The target is the DUF3263 domain-containing protein from Microbacterium.

Target sequence: MPLDERSRALLDFESRWTGHTARKEEAVRSELSLTPARYYQVLGRLIETADALAYDPVLVHRLRRVRDSRRRGRAAGVGNRSGAALSGTAGLPGAAG

Starting minibinder: SDEFREKFLELFYEVAYSEPEEIREIMIDNLMNMPPGINLEELWEVMVDDVAEKYPEKKEKLKKAFEELKKELQ

Here is the predicted structure of the unmutated complex.
Amino acid sequence: MPLDERSRALLDFESRWTGHTARKEEAVRSELSLTPARYYQVLGRLIETADALAYDPVLVHRLRRVRDSRRRGRAAGVGNRSGAALSGTAGLPGAAG
Amino acid sequence: SDEFREKFLELFYEVAYSEPEEIREIMIDNLMNMPPGINLEELWEVMVDDVAEKYPEKKEKLKKAFEELKKELQ
Repeated sequence: MPLDERSRALLDFESRWTGHTARKEEAVRSELSLTPARYYQVLGRLIETADALAYDPVLVHRLRRVRDSRRRGRAAGVGNRSGAALSGTAGLPGAAG
Repeated sequence: SDEFREKFLELFYEVAYSEPEEIREIMIDNLMNMPPGINLEELWEVMVDDVAEKYPEKKEKLKKAFEELKKELQ
């Protein structure tokens, strides 16, 4: 089986709890026994796999768009416009505000 | 707090861009997977574990960097 049961459960959970809310964080802790940071780390790694895409392509495409939006926002502050190393000041607090 | 979040991001990018590309990519990927309201200490911890799976020698340096940040903001 290309996608194991725990990975399927994470994708199914994400389908029920779209978005990021305090209630979702509570559900992650109580239902999955994960901290929210661990949940999103595993989910972020998972949605990059071909197996996850095959399992739930609509969800995976949506989550990739969210991640790409975050990457564009931080890349614009870090190096998207100006290159890599010397954009550290531009990518620091100014990227958020 | 806004000050803590600001200093966290400063540390995160400073460390990431001081490391070889492979480690930097792991760090940045962890940051990009997180929604804006995520607990930052938890984010740092999962990132350290992720780096340490391939680069265990970096674990103590990364843990110490965050401990120093927390002390600065007490």

All structures and outcomes here are computed rather than measured, so real binding may differ.

## Variant 1: Glu42Ala

The short version for Glu42Ala: likely much worse binding. In the starting binder, Glu42 on helix 3 forms a salt bridge with target Arg29 and rests against Thr35. Alanine has neither the charge nor the reach for this, which may explain why no reliable binding arrangement emerges. The starting design remains the current lead.

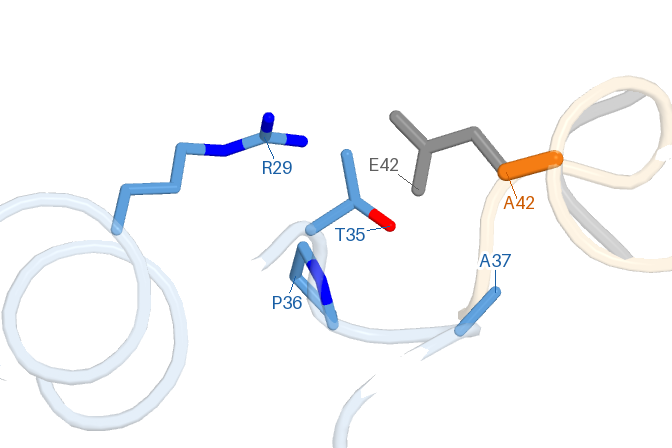
Glu42Ala overlaid on the earlier pose, with the old side chain gray, the new one orange, and target Arg29 and Thr35 among the residues in blue. These views use one predicted model apiece and draw its polar contacts as dashes; the description keeps to bonds found in a majority of the models.

## Variant 2: Arg5Leu and Leu9Asp

When Arg5Leu and Leu9Asp are introduced, the predicted complex is far weaker. The original helix 1 residues only graze target Ala96 and Leu92, respectively, yet the variant has no convincing placement. Such light contacts don't explain the loss.

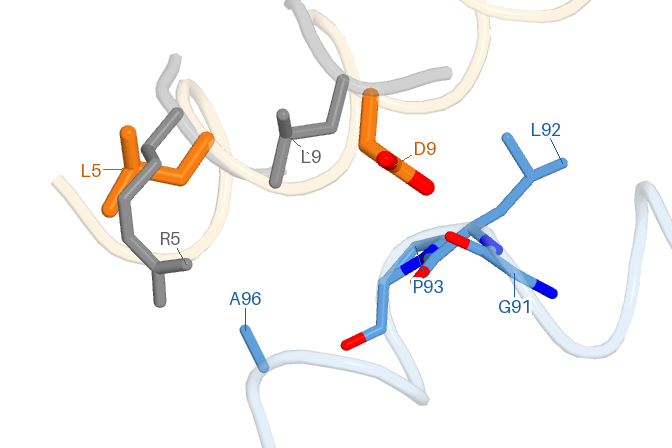
Arg5Leu and Leu9Asp overlaid on the earlier pose, near target Leu92 and Ala96.

## Variant 3: Pro35Lys

Judged against the current lead, the Pro35Lys variant's modelled hold is far looser. The binder's loop proline nestles against target His20 and Tyr40, whereas the lysine version fails to dock reliably. A rigid ring plausibly both shapes the loop and suits these aromatic neighbours better than a flexible, charged chain.

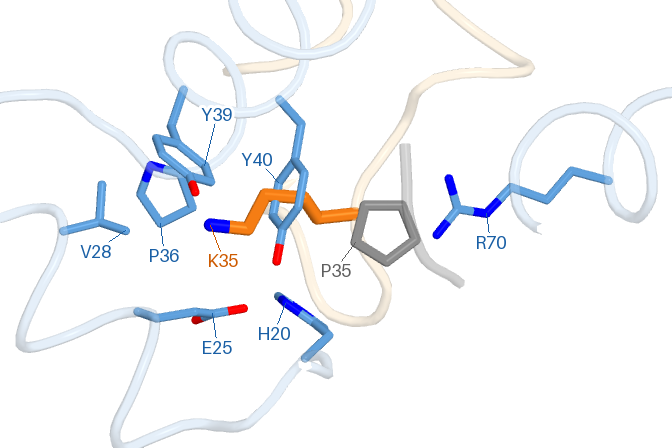
Pro35Lys overlaid on the earlier pose, near target His20 and Tyr40.

## Variant 4: Phe12Met and Ile28Leu

With Phe12Met and Ile28Leu, affinity will probably increase. On binder helix 2, Leu28 lies against target Arg74 and hydrogen-bonds to it through its own backbone, where isoleucine had no lasting contact. Position 12 on helix 1 has no consistent target partner either way, though an internal contribution can't be excluded. Both mutations carry forward.

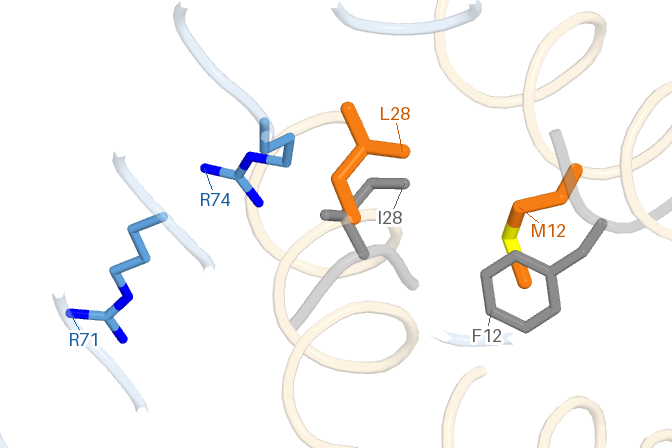
Phe12Met and Ile28Leu, with target Arg71 and Arg74.

## Variant 5: Leu9Phe and Glu42Gln

In short, Leu9Phe with Glu42Gln likely binds much worse. Binder Leu9 has no stable target contact to lose, but neutral glutamine cannot keep Glu42's salt bridge to target Arg29. No dependable pose emerges. Together with Glu42Ala, this suggests the charge matters, although Phe9 may also hurt.

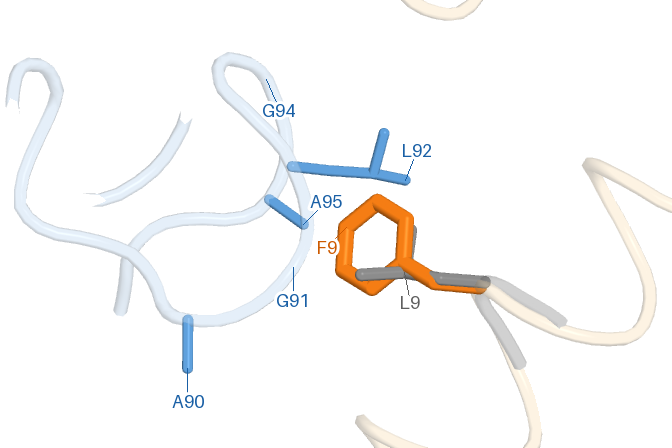
Leu9Phe overlaid on the earlier pose, near target Leu92 and Ala95.

## Variant 6: Asp50Glu

When Asp50Glu is introduced, the modelled complex is about as tight as before. The longer acid on binder helix 3 keeps the salt bridge to target Arg45, adds packing there, and hydrogen-bonds to target Gln41 as the binder shifts. The extra contacts bring no clear benefit, so Asp50 stays.

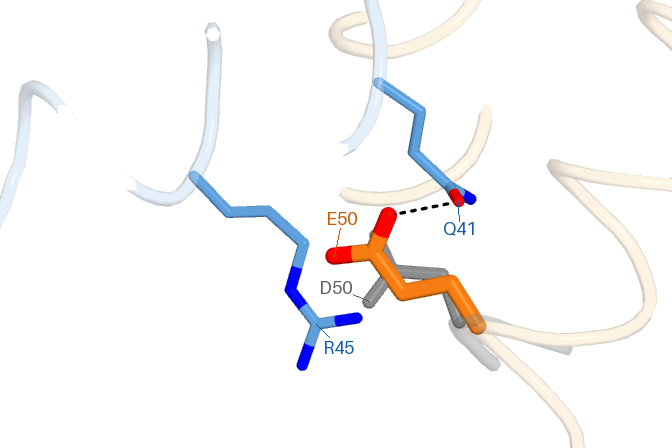
Asp50Glu, with target Gln41 and Arg45.

## Variant 7: Met34Asn and Glu53Lys

Against the current lead, Met34Asn with Glu53Lys has a far looser predicted grip. Binder Met34 reaches from the loop to target Ala37, Tyr40 and Gln41, while Glu53 on helix 3 pairs with target Arg45. Asparagine offers less hydrophobic surface, and lysine faces a like charge. Either could explain why the variant finds no credible placement.

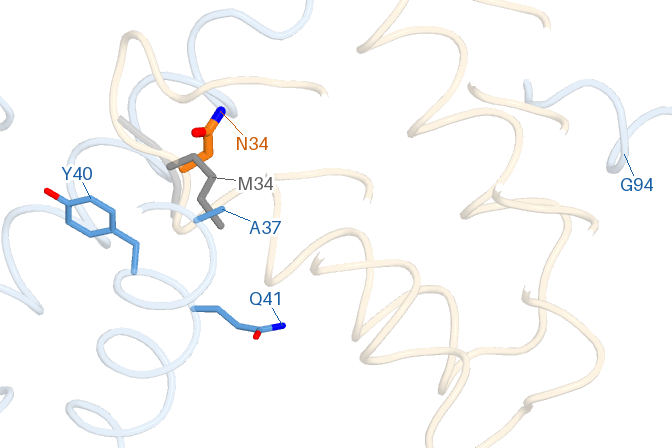
Met34Asn, with target Ala37, Tyr40 and Gln41.

## Variant 8: Leu28Ala and Pro36Asp

Given Leu28Ala and Pro36Asp, affinity is expected to rise. Binder Ala28 gives up leucine's contacts with target Arg74, but loop residue Asp36 now forms a salt bridge with that arginine and hydrogen-bonds to the backbone of target Gly94. The old proline only brushed target His20.

The binder also repositions. Its Arg5 and Tyr13 gain hydrogen bonds to the target backbone, while its Asp29 loses a salt bridge to target Arg71 and its Val46 loses a hydrogen bond to target Gln41. The new charge pair may outweigh the losses, but neither mutation is tested alone. Both are kept.

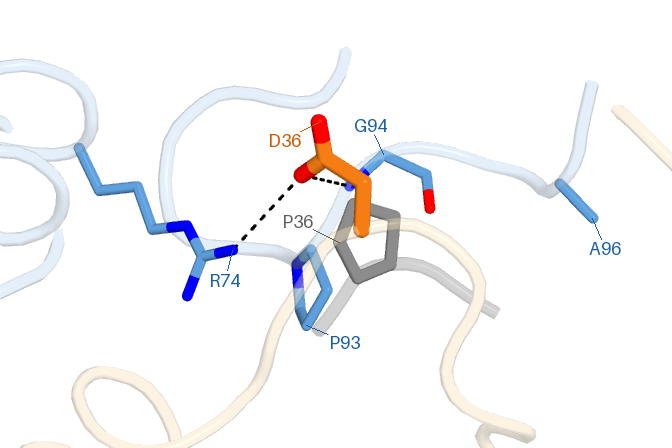
Pro36Asp, with target Arg74 and Gly94.

## Variant 9: Leu31Asp and Met34Leu

The short version for Leu31Asp plus Met34Leu: likely far worse binding. Leu31 on binder helix 2 touches target Leu92, Met34 covers target Ala37, Tyr40 and Gln41, and both hydrogen-bond through their backbones to target Arg74. The variant has no trustworthy pose. Aspartate may spoil a hydrophobic contact, or branched leucine may fit poorly where flexible methionine sits.

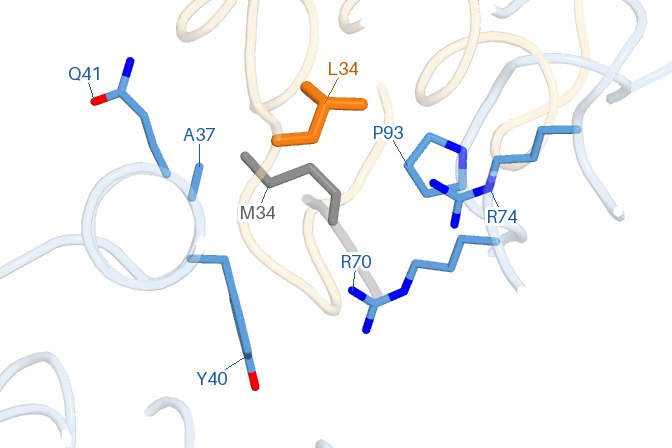
Met34Leu overlaid on the earlier pose, near target Ala37, Tyr40 and Gln41.

## Variant 10: Ile38Phe

When Ile38Phe goes in, the computed complex is weaker. The binder's larger loop residue still meets target Pro36, Ala37 and Tyr40, and adds contacts with His20 and Gly94. Elsewhere, despite some gains, binder Arg5 and Tyr13 lose their hydrogen bonds and Met34 leaves target Gln41. Accommodating the ring may cost more than it returns.

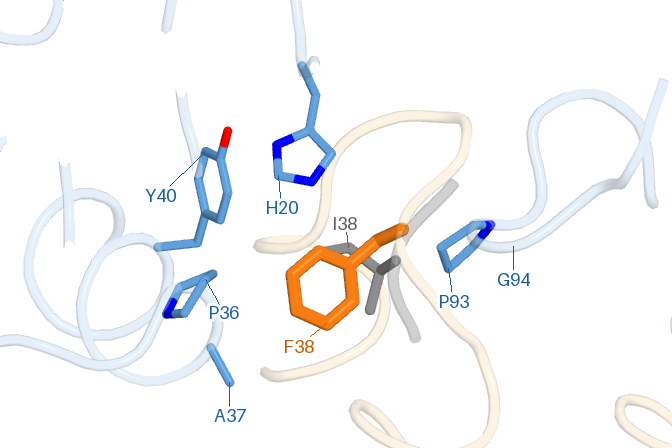
Ile38Phe, with target His20, Pro36, Ala37 and Tyr40.

## Variant 11: Met32Asp

Compared with the current lead, the Met32Asp variant's predicted hold is firmer. Methionine on binder helix 2 simply leans on target Arg71. Aspartate keeps that contact, adding a salt bridge to target Arg74 and a backbone hydrogen bond to Arg70. Binder Val46 regains its bond to target Gln41, although three hydrogen bonds elsewhere disappear. An acid seems well matched to this arginine cluster, and Asp32 carries forward.

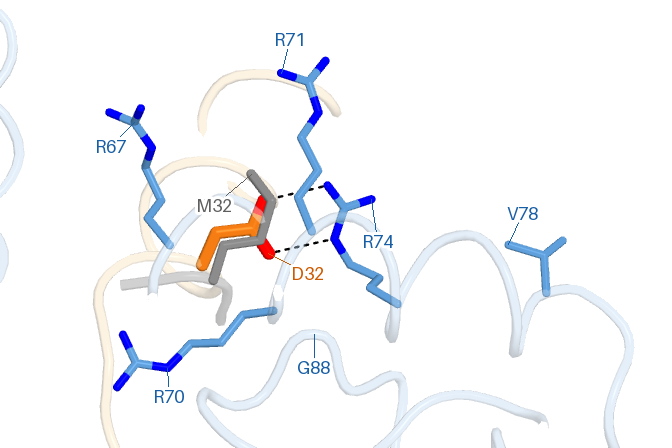
Met32Asp, with target Arg70, Arg71 and Arg74.

## Variant 12: Leu9Pro and Asp32Glu

With Leu9Pro and Asp32Glu, affinity will probably decrease. The binder shifts, and its Glu32 pairs with target Arg71, abandoning aspartate's links to Arg70 and Arg74. Binder Pro9 loses a faint contact with target Ala85 and could distort helix 1. The acid's length may matter, but the proline confounds that reading.

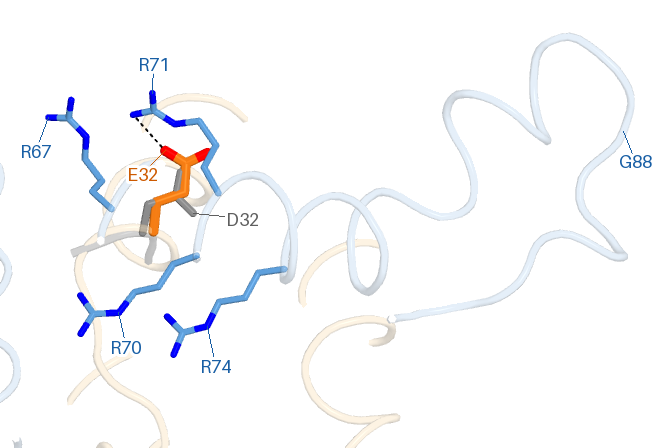
Asp32Glu, with target Arg70, Arg71 and Arg74.

## Variant 13: Asn33Gln and Asp50Ala

Briefly, Asn33Gln with Asp50Ala likely binds much worse. On binder helix 2, Gln33 loses asparagine's light contacts with target Tyr40, Gly44, Arg67 and Arg70, while Ala50 cannot form the salt bridge to target Arg45. The pose moves, and binder Val46 loses its hydrogen bond. Since glutamate is tolerated at position 50, the missing charge is a reasonable suspect, though Gln33 may contribute.

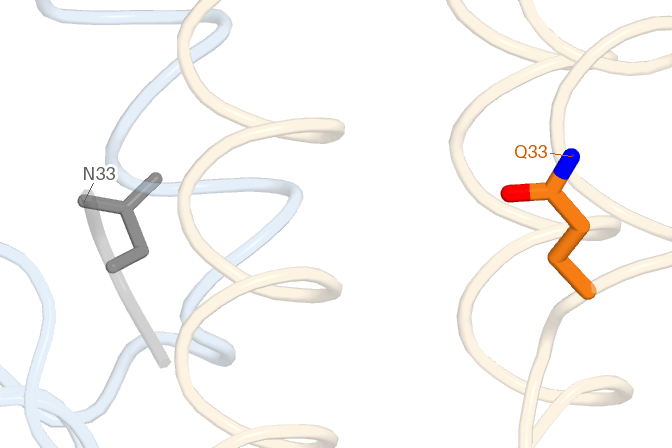
Asn33Gln, with the old binder overlaid on the new pose.

## Variant 14: Asp29Trp and Leu62Phe

When Asp29Trp and Leu62Phe are introduced, the predicted complex is tighter. Asp29 on binder helix 2 has no regular target partner by now, whereas tryptophan lies against target Gly44 and Arg45. Glycine plausibly leaves room for the broad ring. Position 62 on helix 4 stays out of steady contact but could affect the binder's own packing. Both mutations join the current lead.

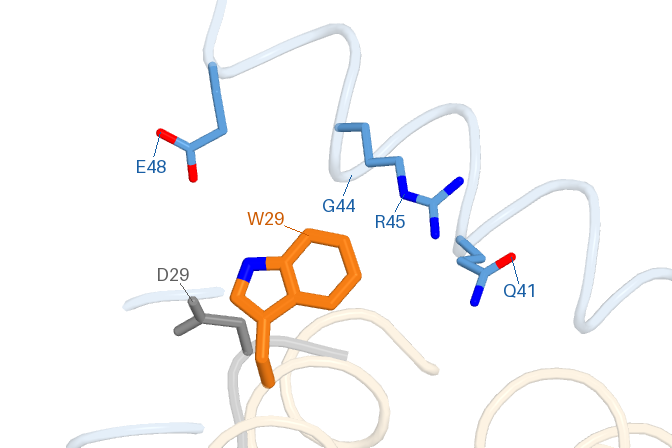
Asp29Trp, with target Gly44 and Arg45.

## Variant 15: Asp32Ser and Glu42Arg

Next to the current lead, Asp32Ser with Glu42Arg has a much looser modelled hold. The binder loses the acids that pair with target Arg74 and Arg29, and no reliable complex is found. Its new Arg42 may also repel target Arg29, although the two mutations' effects can't be separated.

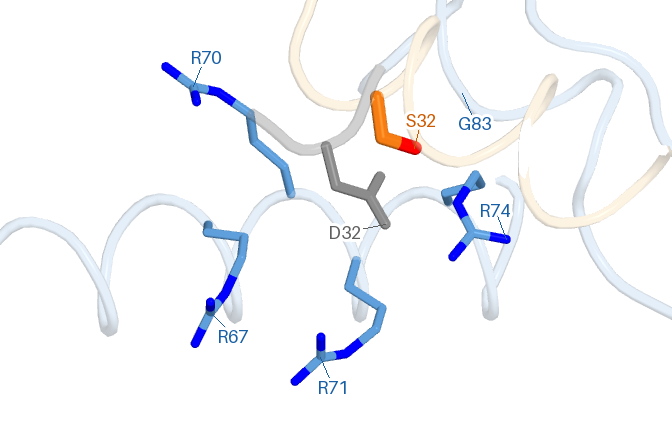
Asp32Ser overlaid on the earlier pose, near target Arg70, Arg71 and Arg74.

## Variant 16: Tyr17Phe and Asn30Leu

Given Tyr17Phe and Asn30Leu, affinity will probably fall sharply. Asn30 on binder helix 2 hydrogen-bonds to target Gln41, which a leucine side chain cannot do. Tyr17 on helix 1 has no persistent target contact, so that missing bond is the likelier, though unproven, reason the variant docks unconvincingly.

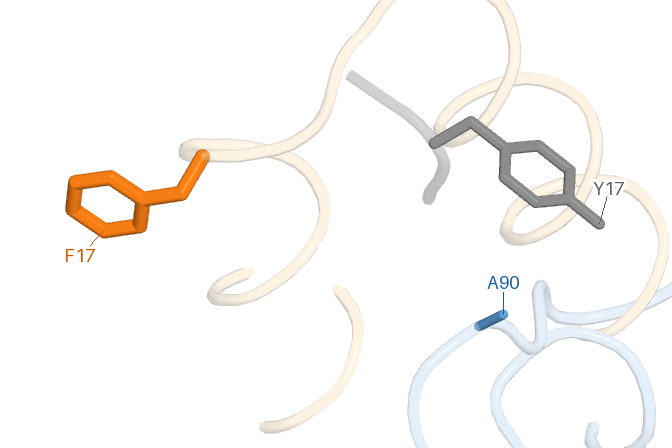
Tyr17Phe overlaid on the earlier pose, near target Ala90.

## What this target wants

The best design overall is variant 14: SDEFREKFLELMYEVAYSEPEEIREIMAWNLDNMPDGINLEELWEVMVDDVAEKYPEKKEKFKKAFEELKKELQ

It carries Phe12Met, Ile28Ala, Asp29Trp, Met32Asp, Pro36Asp and Leu62Phe. Its interface is confidently modelled, and it is predicted to bind far better than the start.

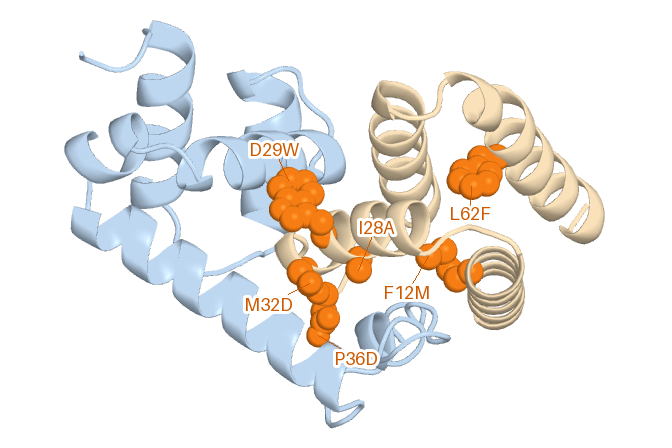
The final complex, with the target pale blue, the binder pale orange and side chains that differ from the start as orange spheres.

The predictions favor acids facing the target's arginines. The clearest cases are binder Glu42 opposite target Arg29 and binder Asp32 opposite target Arg74. Binder Asp49 also pairs with target Arg38, and Asp50 and Glu53 with target Arg45, with either acid serving at position 50. Binder Asp36 arrives in an improved variant, but its salt bridge is absent from the final interface.

They also favor keeping the binder's hydrophobic Met34, Pro35 and Ile38 around target Tyr40, and its polar Asn30 and compact Val46 against target Gln41. A broad aromatic at binder position 29 looks useful, although it is only tested alongside Leu62Phe.

The changes to avoid are removing the charge at binder position 42, putting lysine at 35, and enlarging 38 to phenylalanine. Paired mutations also caution against replacing Met34 or Asn30, lengthening Asp32, or neutralizing or reversing the acids that face target Arg45.